The target is an Ig-like domain of human obscurin-like protein 1: PVHILSPQDRVSLTFTTSERVVLTCELSRVDFPATWYKDGQKVEESELLVVKMDGRKHRLILPEAKVQDSGEFECRTEGVSAFFGVT

The starting binder is a nanobody: QVQLVESGGGLVQPGGSLRLSCAASGSITNDKAFGWYRQAPGKQRELVAHIDGDSVTYYADSVKGRFTISRDNAKNTVYLQMNSLKPEDTAVYYCNEEPVYRTGTAYRYRPSEGSWGQGTQVTVSS

A model of the two together, with the target as the first chain:
Amino acid sequence: PVHILSPQDRVSLTFTTSERVVLTCELSRVDFPATWYKDGQKVEESELLVVKMDGRKHRLILPEAKVQDSGEFECRTEGVSAFFGVT
Amino acid sequence: QVQLVESGGGLVQPGGSLRLSCAASGSITNDKAFGWYRQAPGKQRELVAHIDGDSVTYYADSVKGRFTISRDNAKNTVYLQMNSLKPEDTAVYYCNEEPVYRTGTAYRYRPSEGSWGQGTQVTVSS
């Protein structure tokens, strides 16, 4: 079974426009798949939203964050989730 | 304020390679992030590559697969290896040390508050 090692609690952050924002979710297993969601919808990778997996760590990157990037982000894997409030 | 000095630029033919160096005046540690930016004449400065304190990298799509950012904390230096250079890569390249703001496992980086070097010219031309 896979667990989320971090974060254990919801992460809430406030950003200024044009900042680079990186959300990190670490799983208990190396190279185990996870999916990122924003406000309940699976995120779509672009030049403005990038996802990466590196070992146990899954990252969602907003290279140049804008007001419309605000929302609730979720890293979801096999029945477990971690949540990030981004405003 | 830390001082950054870029070097390694020059004139190179298309398809060639260059390695840029960014030497920092103070110790670079795992809690600092660095970016390479470039600015072509008449254009805004754009992010090319970024490396954080955990050595996680990000690349602009236009350079992905061709450029590699790295850091050597022992030498207080950040590098940009540029392979398969194209005329479109012609620009002044700047190194930036960015403040890092952390909330749990989320990170925010503000390049506008960071330290910038003087730049190094890269020209890719036949």

Residues are numbered sequentially along each chain, with no antibody numbering scheme. All structures and effects described here come from computation, and none has been tested experimentally.

The site lies mainly on the target's strands. The binder's CDR3 runs alongside one of them, with T105, Y107 and Y109 making backbone hydrogen bonds to target T24, V22 and R20. Binder R108 and R110 form salt bridges with target E19, while binder Y37, H50 and E98 engage target R20. CDR2 meets a neighboring surface that includes target K52, R59 and P63. Each candidate is compared with the reference, the best design so far, which is initially the starting nanobody.

The first candidate carries Y107→D in CDR3, where the tyrosine's only steady contact is its backbone hydrogen bond with target V22. The edit is predicted to stabilize the complex, and this candidate becomes the reference. D107 keeps the same bond and adds nothing, so the contacts do not explain the gain. They do suggest that the aromatic ring is dispensable.

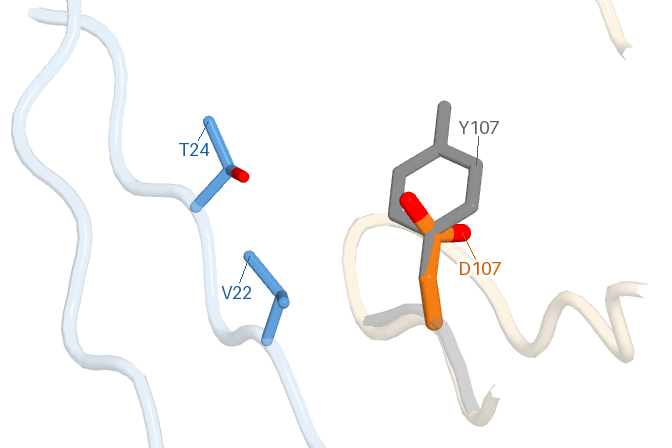
Y107→D beside target V22 and T24, with the old side chain in gray, the new one in orange and target residues in blue. Each close-up shows one of several predicted models, with close polar atoms joined by dashes; the text counts only contacts that most of the models share.

Next comes K32→Q + V56→A + Y101→R, spanning all three CDRs. Binder V56 rests against target R59, while K32 and Y101 have no lasting contact with the target. The combination is predicted to destabilize the complex severely, and the reference stays. No reliable binding geometry emerges, so there are no new contacts to inspect and no grounds for blaming any one edit.

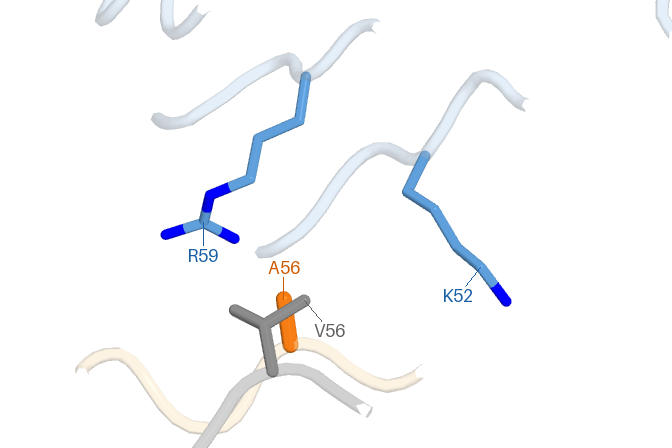
V56→A with target K52 and R59.

Y109→P changes a CDR3 residue that hydrogen-bonds to target R20 through its backbone and lies against both R20 and V22. Strong destabilization is predicted, with no dependable placement of the binder, and the edit is dropped. Proline has no backbone NH and restricts the chain's shape, so it probably disrupts the pairing with the target strand.

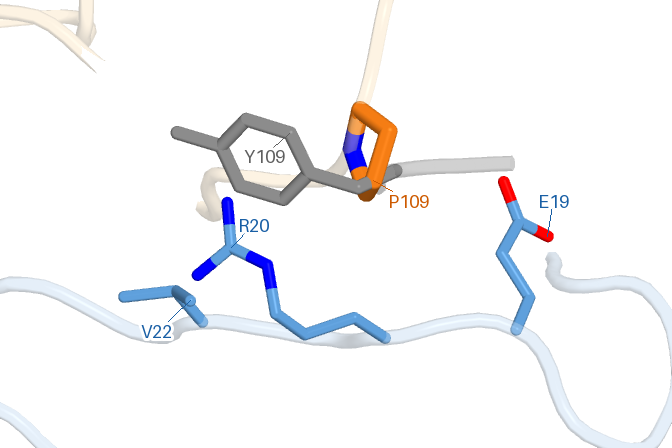
Y109→P with target E19, R20 and V22.

In V56→L + Y58→I + Y109→Q, the outgoing binder residues touch target R59 (V56), V50 and P63 (Y58), and R20 and V22 (Y109). Predicted stability is essentially unchanged, so the reference is kept. L56 spreads across target V22, K52, R59 and I61, whereas I58 only grazes the surface. Q109 loses V22 but keeps the backbone pairing and adds a hydrogen bond to R20. Gains and losses may cancel here, and position 109 can evidently manage without a ring in this company.

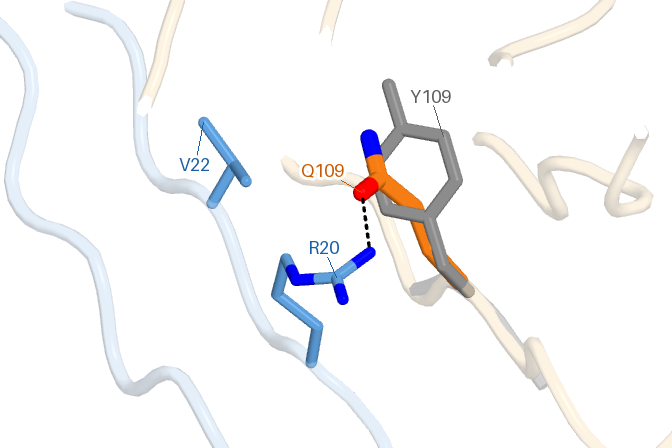
Y109→Q with target R20 and V22.

R108→Y replaces a CDR3 arginine that lies across target L13, F15 and E19, hydrogen-bonds to the T14 backbone and forms a salt bridge with E19. This edit is predicted to destabilize the complex greatly and is not kept. The binder cannot be placed with any certainty. Arginine combines a flexible nonpolar stem with a tip rich in hydrogen-bond donors, and a rigid tyrosine probably cannot serve both the greasy and polar parts of this patch.

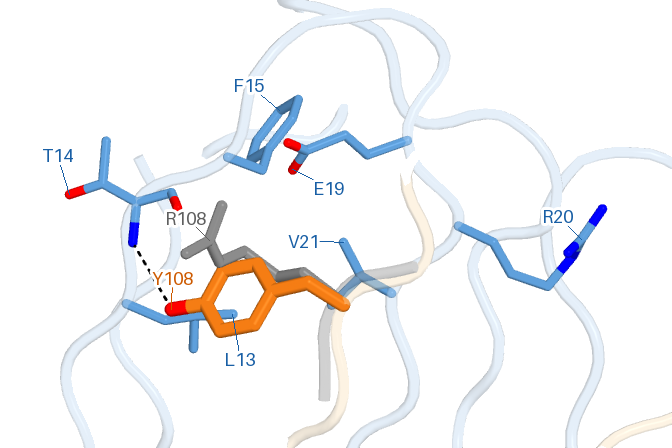
R108→Y with target L13, T14, F15 and E19.

Another candidate combines D54→E + R108→K + Y109→H. In CDR2, binder D54 forms salt bridges with target K57 and R59, while R108 covers the patch around target L13 and E19, and Y109 pairs with R20. The prediction is a heavily destabilized complex with no trustworthy arrangement, and the reference stands. Preserving the charges at 54 and 108 is not enough in this combination. Side-chain length and shape may matter, though the edits cannot be separated.

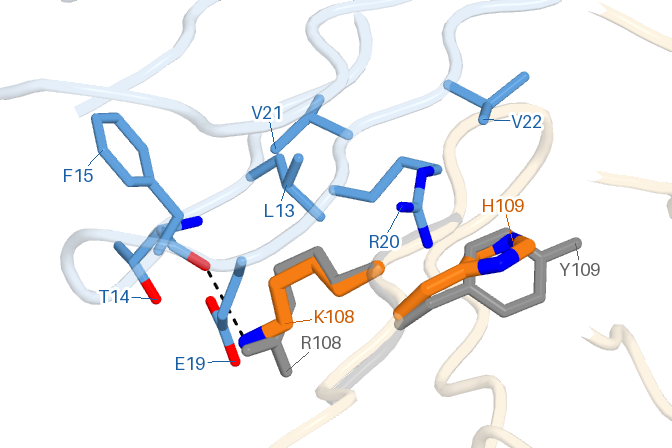
R108→K and Y109→H with target L13, F15, E19, R20 and V22.

V56→I lengthens the CDR2 side chain that leans on target R59. The complex is predicted to be about as stable as before, and the edit is left behind. I56 also reaches target D54, and binder D52 gains a salt bridge with R59. More contacts need not mean a better design, and this position appears to have room for different aliphatic residues.

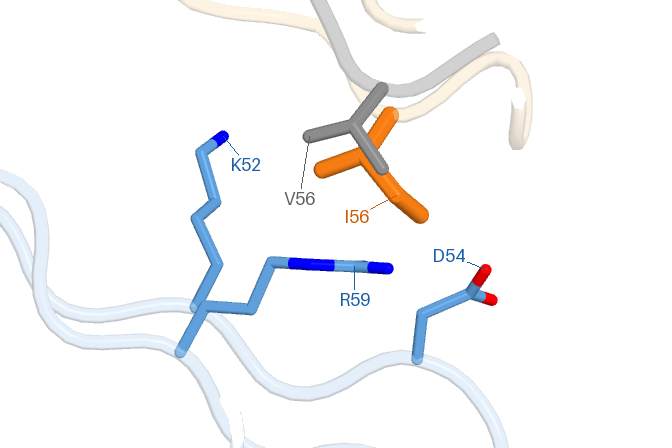
V56→I with target K52, D54 and R59.

T105→S + D107→F + Y109→S alters the CDR3 residues that pair with target T24, V22 and R20. Binder T105 also nestles against T24 and makes a further hydrogen bond to its backbone, and Y109 covers R20 and V22. Together, the edits are predicted to destabilize the complex, so none is adopted. The backbone pairing survives, F107 touches V22, and S105 reaches target S6 and P7. However, the serines give up the other contacts of T105 and Y109, which may outweigh those gains.

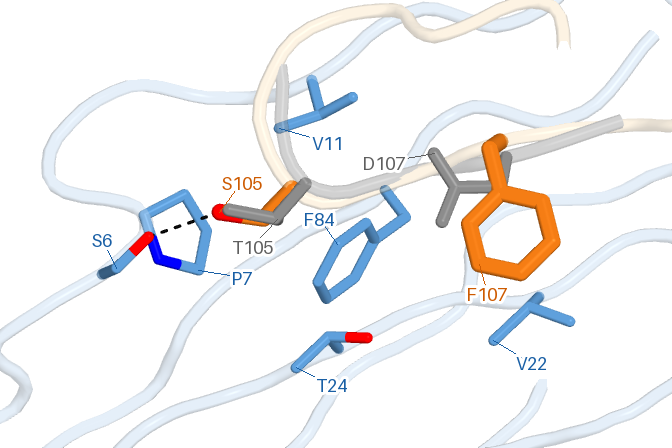
T105→S and D107→F with target S6, P7, V22 and T24.

With V56→A + P99→E + Y101→R, the binder changes its contact with target R59 at position 56, along with two CDR3 residues that have no steady partner. This candidate is predicted to stabilize the complex substantially and becomes the reference. R101 now hydrogen-bonds to the target's T14 backbone and forms a salt bridge with E19, while binder R108 and R110 lose their bridges to E19. Binder L47 and Y58 gain contact with target R20 and I61, respectively. A56 only brushes R59, and E99 finds no partner.

R101 is a plausible contributor, but it is not tested alone. Indeed, V56→A and Y101→R also appeared in the poorly performing candidate with K32→Q. E99 might help by influencing the shape of the loop.

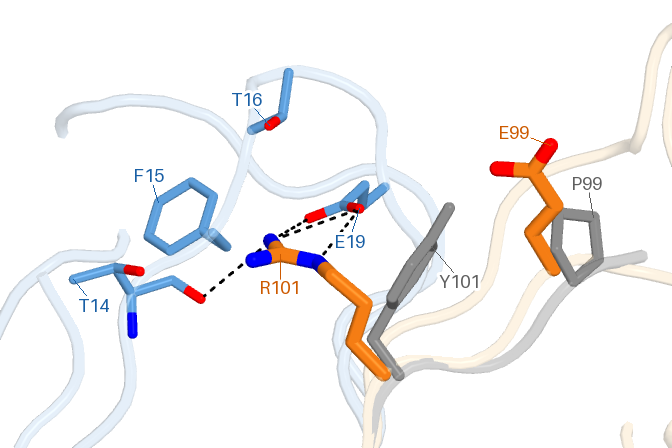
Y101→R and P99→E with target T14, F15, T16 and E19.

N30→D adds a negative charge in CDR1, at a residue with no regular target contact. The predicted effect is negligible, and the reference is retained. D30 likewise stays out of the interface, which probably explains the indifference. Binder R110 regains its salt bridge with target E19 without evident benefit.

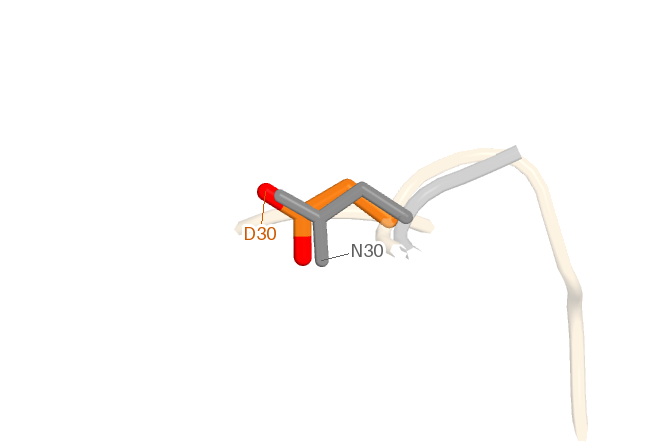
N30→D, with no target residue near enough to be drawn.

K32→I + S55→G + D107→Y changes a binder lysine with no target partner, a serine that skims target D54, and the aspartate whose backbone pairs with V22. A large destabilization is predicted, and the candidate is set aside. I32 and G55 make no steady contacts, and Y107 keeps the backbone bond. Elsewhere, the salt bridge with target E19 passes from binder R101 back to R108, and Y58 loses target I61. The result agrees with the earlier preference for aspartate over tyrosine at 107, although the other edits may share responsibility.

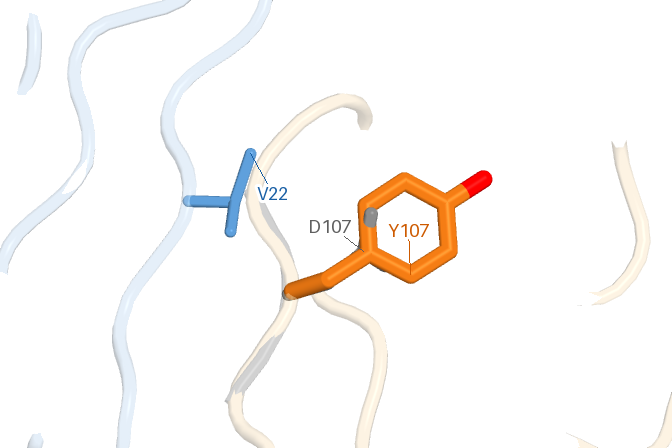
D107→Y with target V22.

N30→D + K32→Q + S112→N involves CDR1 and CDR3 residues that have no persistent contact with the target. These edits are predicted neither to stabilize nor to destabilize the complex appreciably, and they are not carried forward. None of the replacements engages the target, so these positions seem to tolerate polar substitutions.

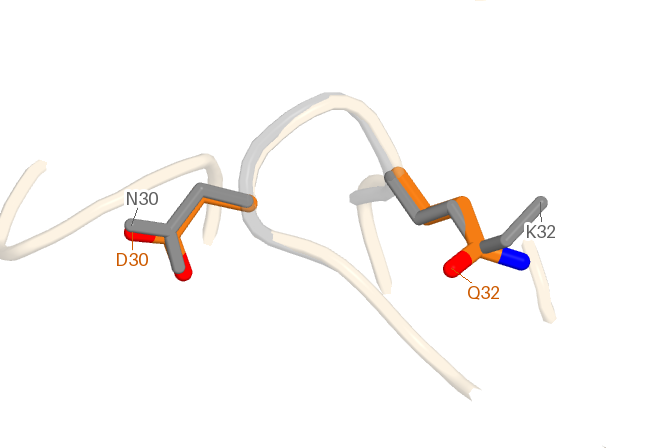
N30→D and K32→Q, with no target residue within drawing range.

K32→Q on its own removes a positive charge from CDR1 that has no target partner. Predicted stability hardly moves, leaving the reference in place. Q32 stays clear of the target, and binder R110 again picks up a salt bridge with E19. Since the edit is harmless here, the earlier collapse of K32→Q + V56→A + Y101→R is hard to pin on it and remains unexplained.

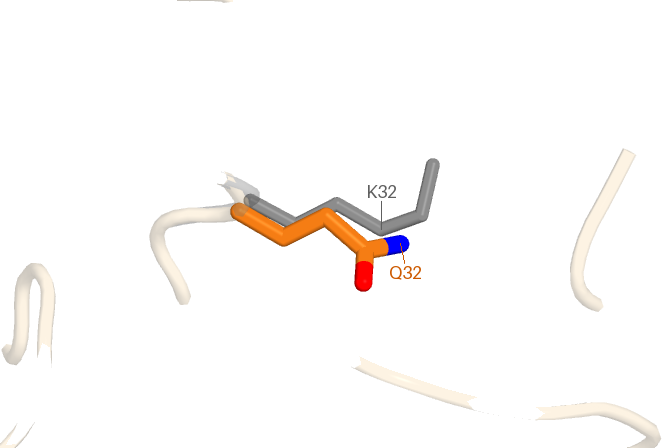
K32→Q, with no target residue close enough to show.

R101→Q + A106→Y + D107→M lies entirely in CDR3. Binder R101 engages target T14 and E19, A106 sits against L13, and D107 pairs with V22. The set is predicted to destabilize the complex sharply and is discarded. Y106 reaches target V11, L13 and L23, and M107 touches V22, but Q101 has no steady contact. Binder T105 loses part of its hold on target T24, and R108 leaves L13 while regaining its bridge to E19. The added bulk may displace the loop just as it loses the support of R101.

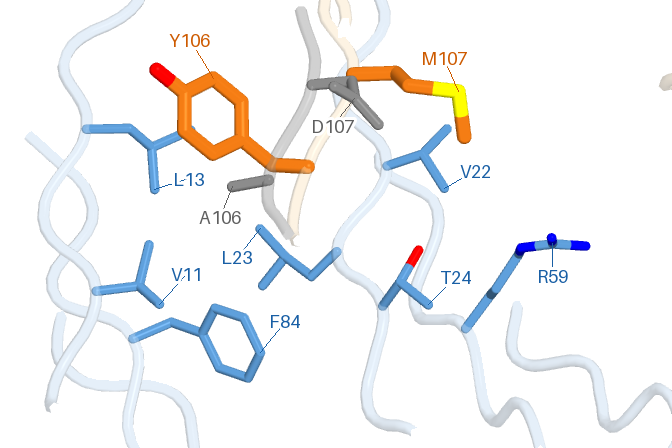
A106→Y and D107→M with target V11, L13, V22, L23 and T24.

In S55→T + R108→H + R110→K, binder S55 lightly touches target D54, and R110 rests against E19. R108 covers target L13, F15 and E19 and hydrogen-bonds to the T14 backbone. The complex is predicted to be destabilized, so the reference holds. T55 and K110 reproduce the old contacts. H108 covers the same patch and hydrogen-bonds to E19 but loses the bond to T14. That loss is a possible cause, consistent with arginine doing more at 108 than supplying charge.

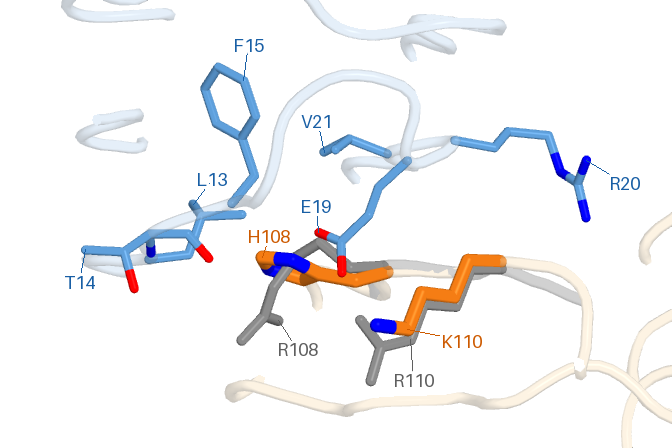
R108→H and R110→K with target L13, T14, F15 and E19.

G114→D adds an acidic side chain near the end of CDR3, where the glycine makes no steady target contact. No meaningful change in stability is predicted, and the edit is not retained. D114 finds no partner either, suggesting that this position lies outside the interface.

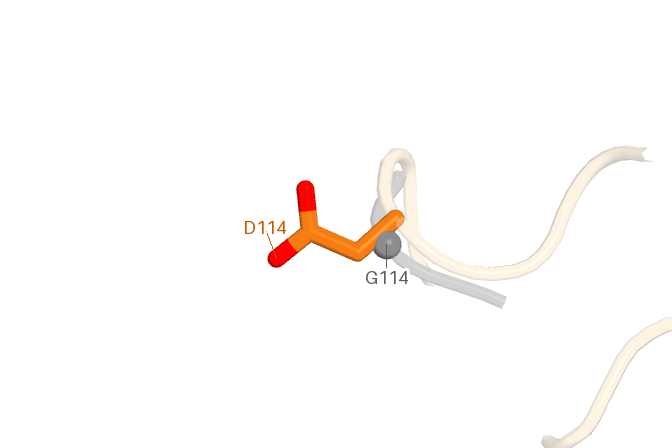
G114→D, with no target residue near enough to appear.

The best design overall carries V56→A + P99→E + Y101→R + Y107→D. It is predicted to form a much more stable complex than the starting nanobody, with a confidently modelled interface.

Its sequence is: QVQLVESGGGLVQPGGSLRLSCAASGSITNDKAFGWYRQAPGKQRELVAHIDGDSATYYADSVKGRFTISRDNAKNTVYLQMNSLKPEDTAVYYCNEEEVRRTGTADRYRPSEGSWGQGTQVTVSS

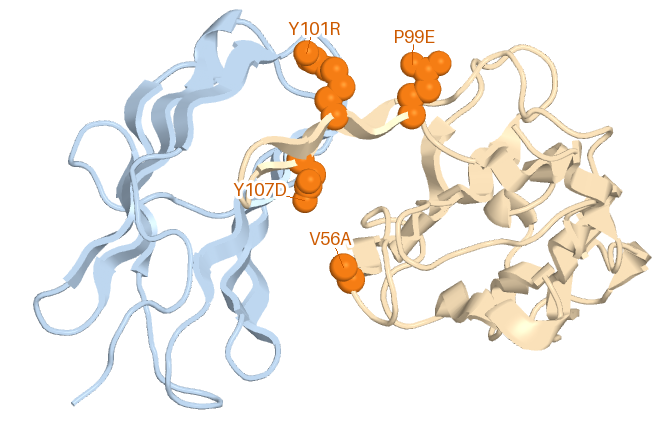
The final complex, with the target in pale blue, the binder in pale orange and the side chains that differ from the start as orange spheres.

For this target, the predictions favor a CDR3 whose backbone pairs with target T24, V22 and R20 through binder positions 105, 107 and 109. They favor aspartate over tyrosine at 107 and disfavor proline at 109, where tyrosine serves and glutamine is tolerated in one combination. Threonine at 105 and a small alanine at 106 are the safer choices, since serine at 105 and bulky nonpolar residues at 106 or 107 appear in destabilized candidates, though always alongside other edits.

Around target L13, T14, F15 and E19, the predictions favor arginine at binder position 108, where every candidate with a replacement fares worse. They also support an arginine at 101 that reaches T14 and E19, in the company of E99 and A56. Binder H50 and the acidic E98 engage target R20, and Y58 covers target I61 and P63, although their individual contributions are not isolated. Extra aliphatic bulk at 56 and polar edits at 30, 32, 112 and 114 bring no predicted gain, and added nonpolar contact is best avoided when it costs the hydrogen bonds that hold CDR3 in place.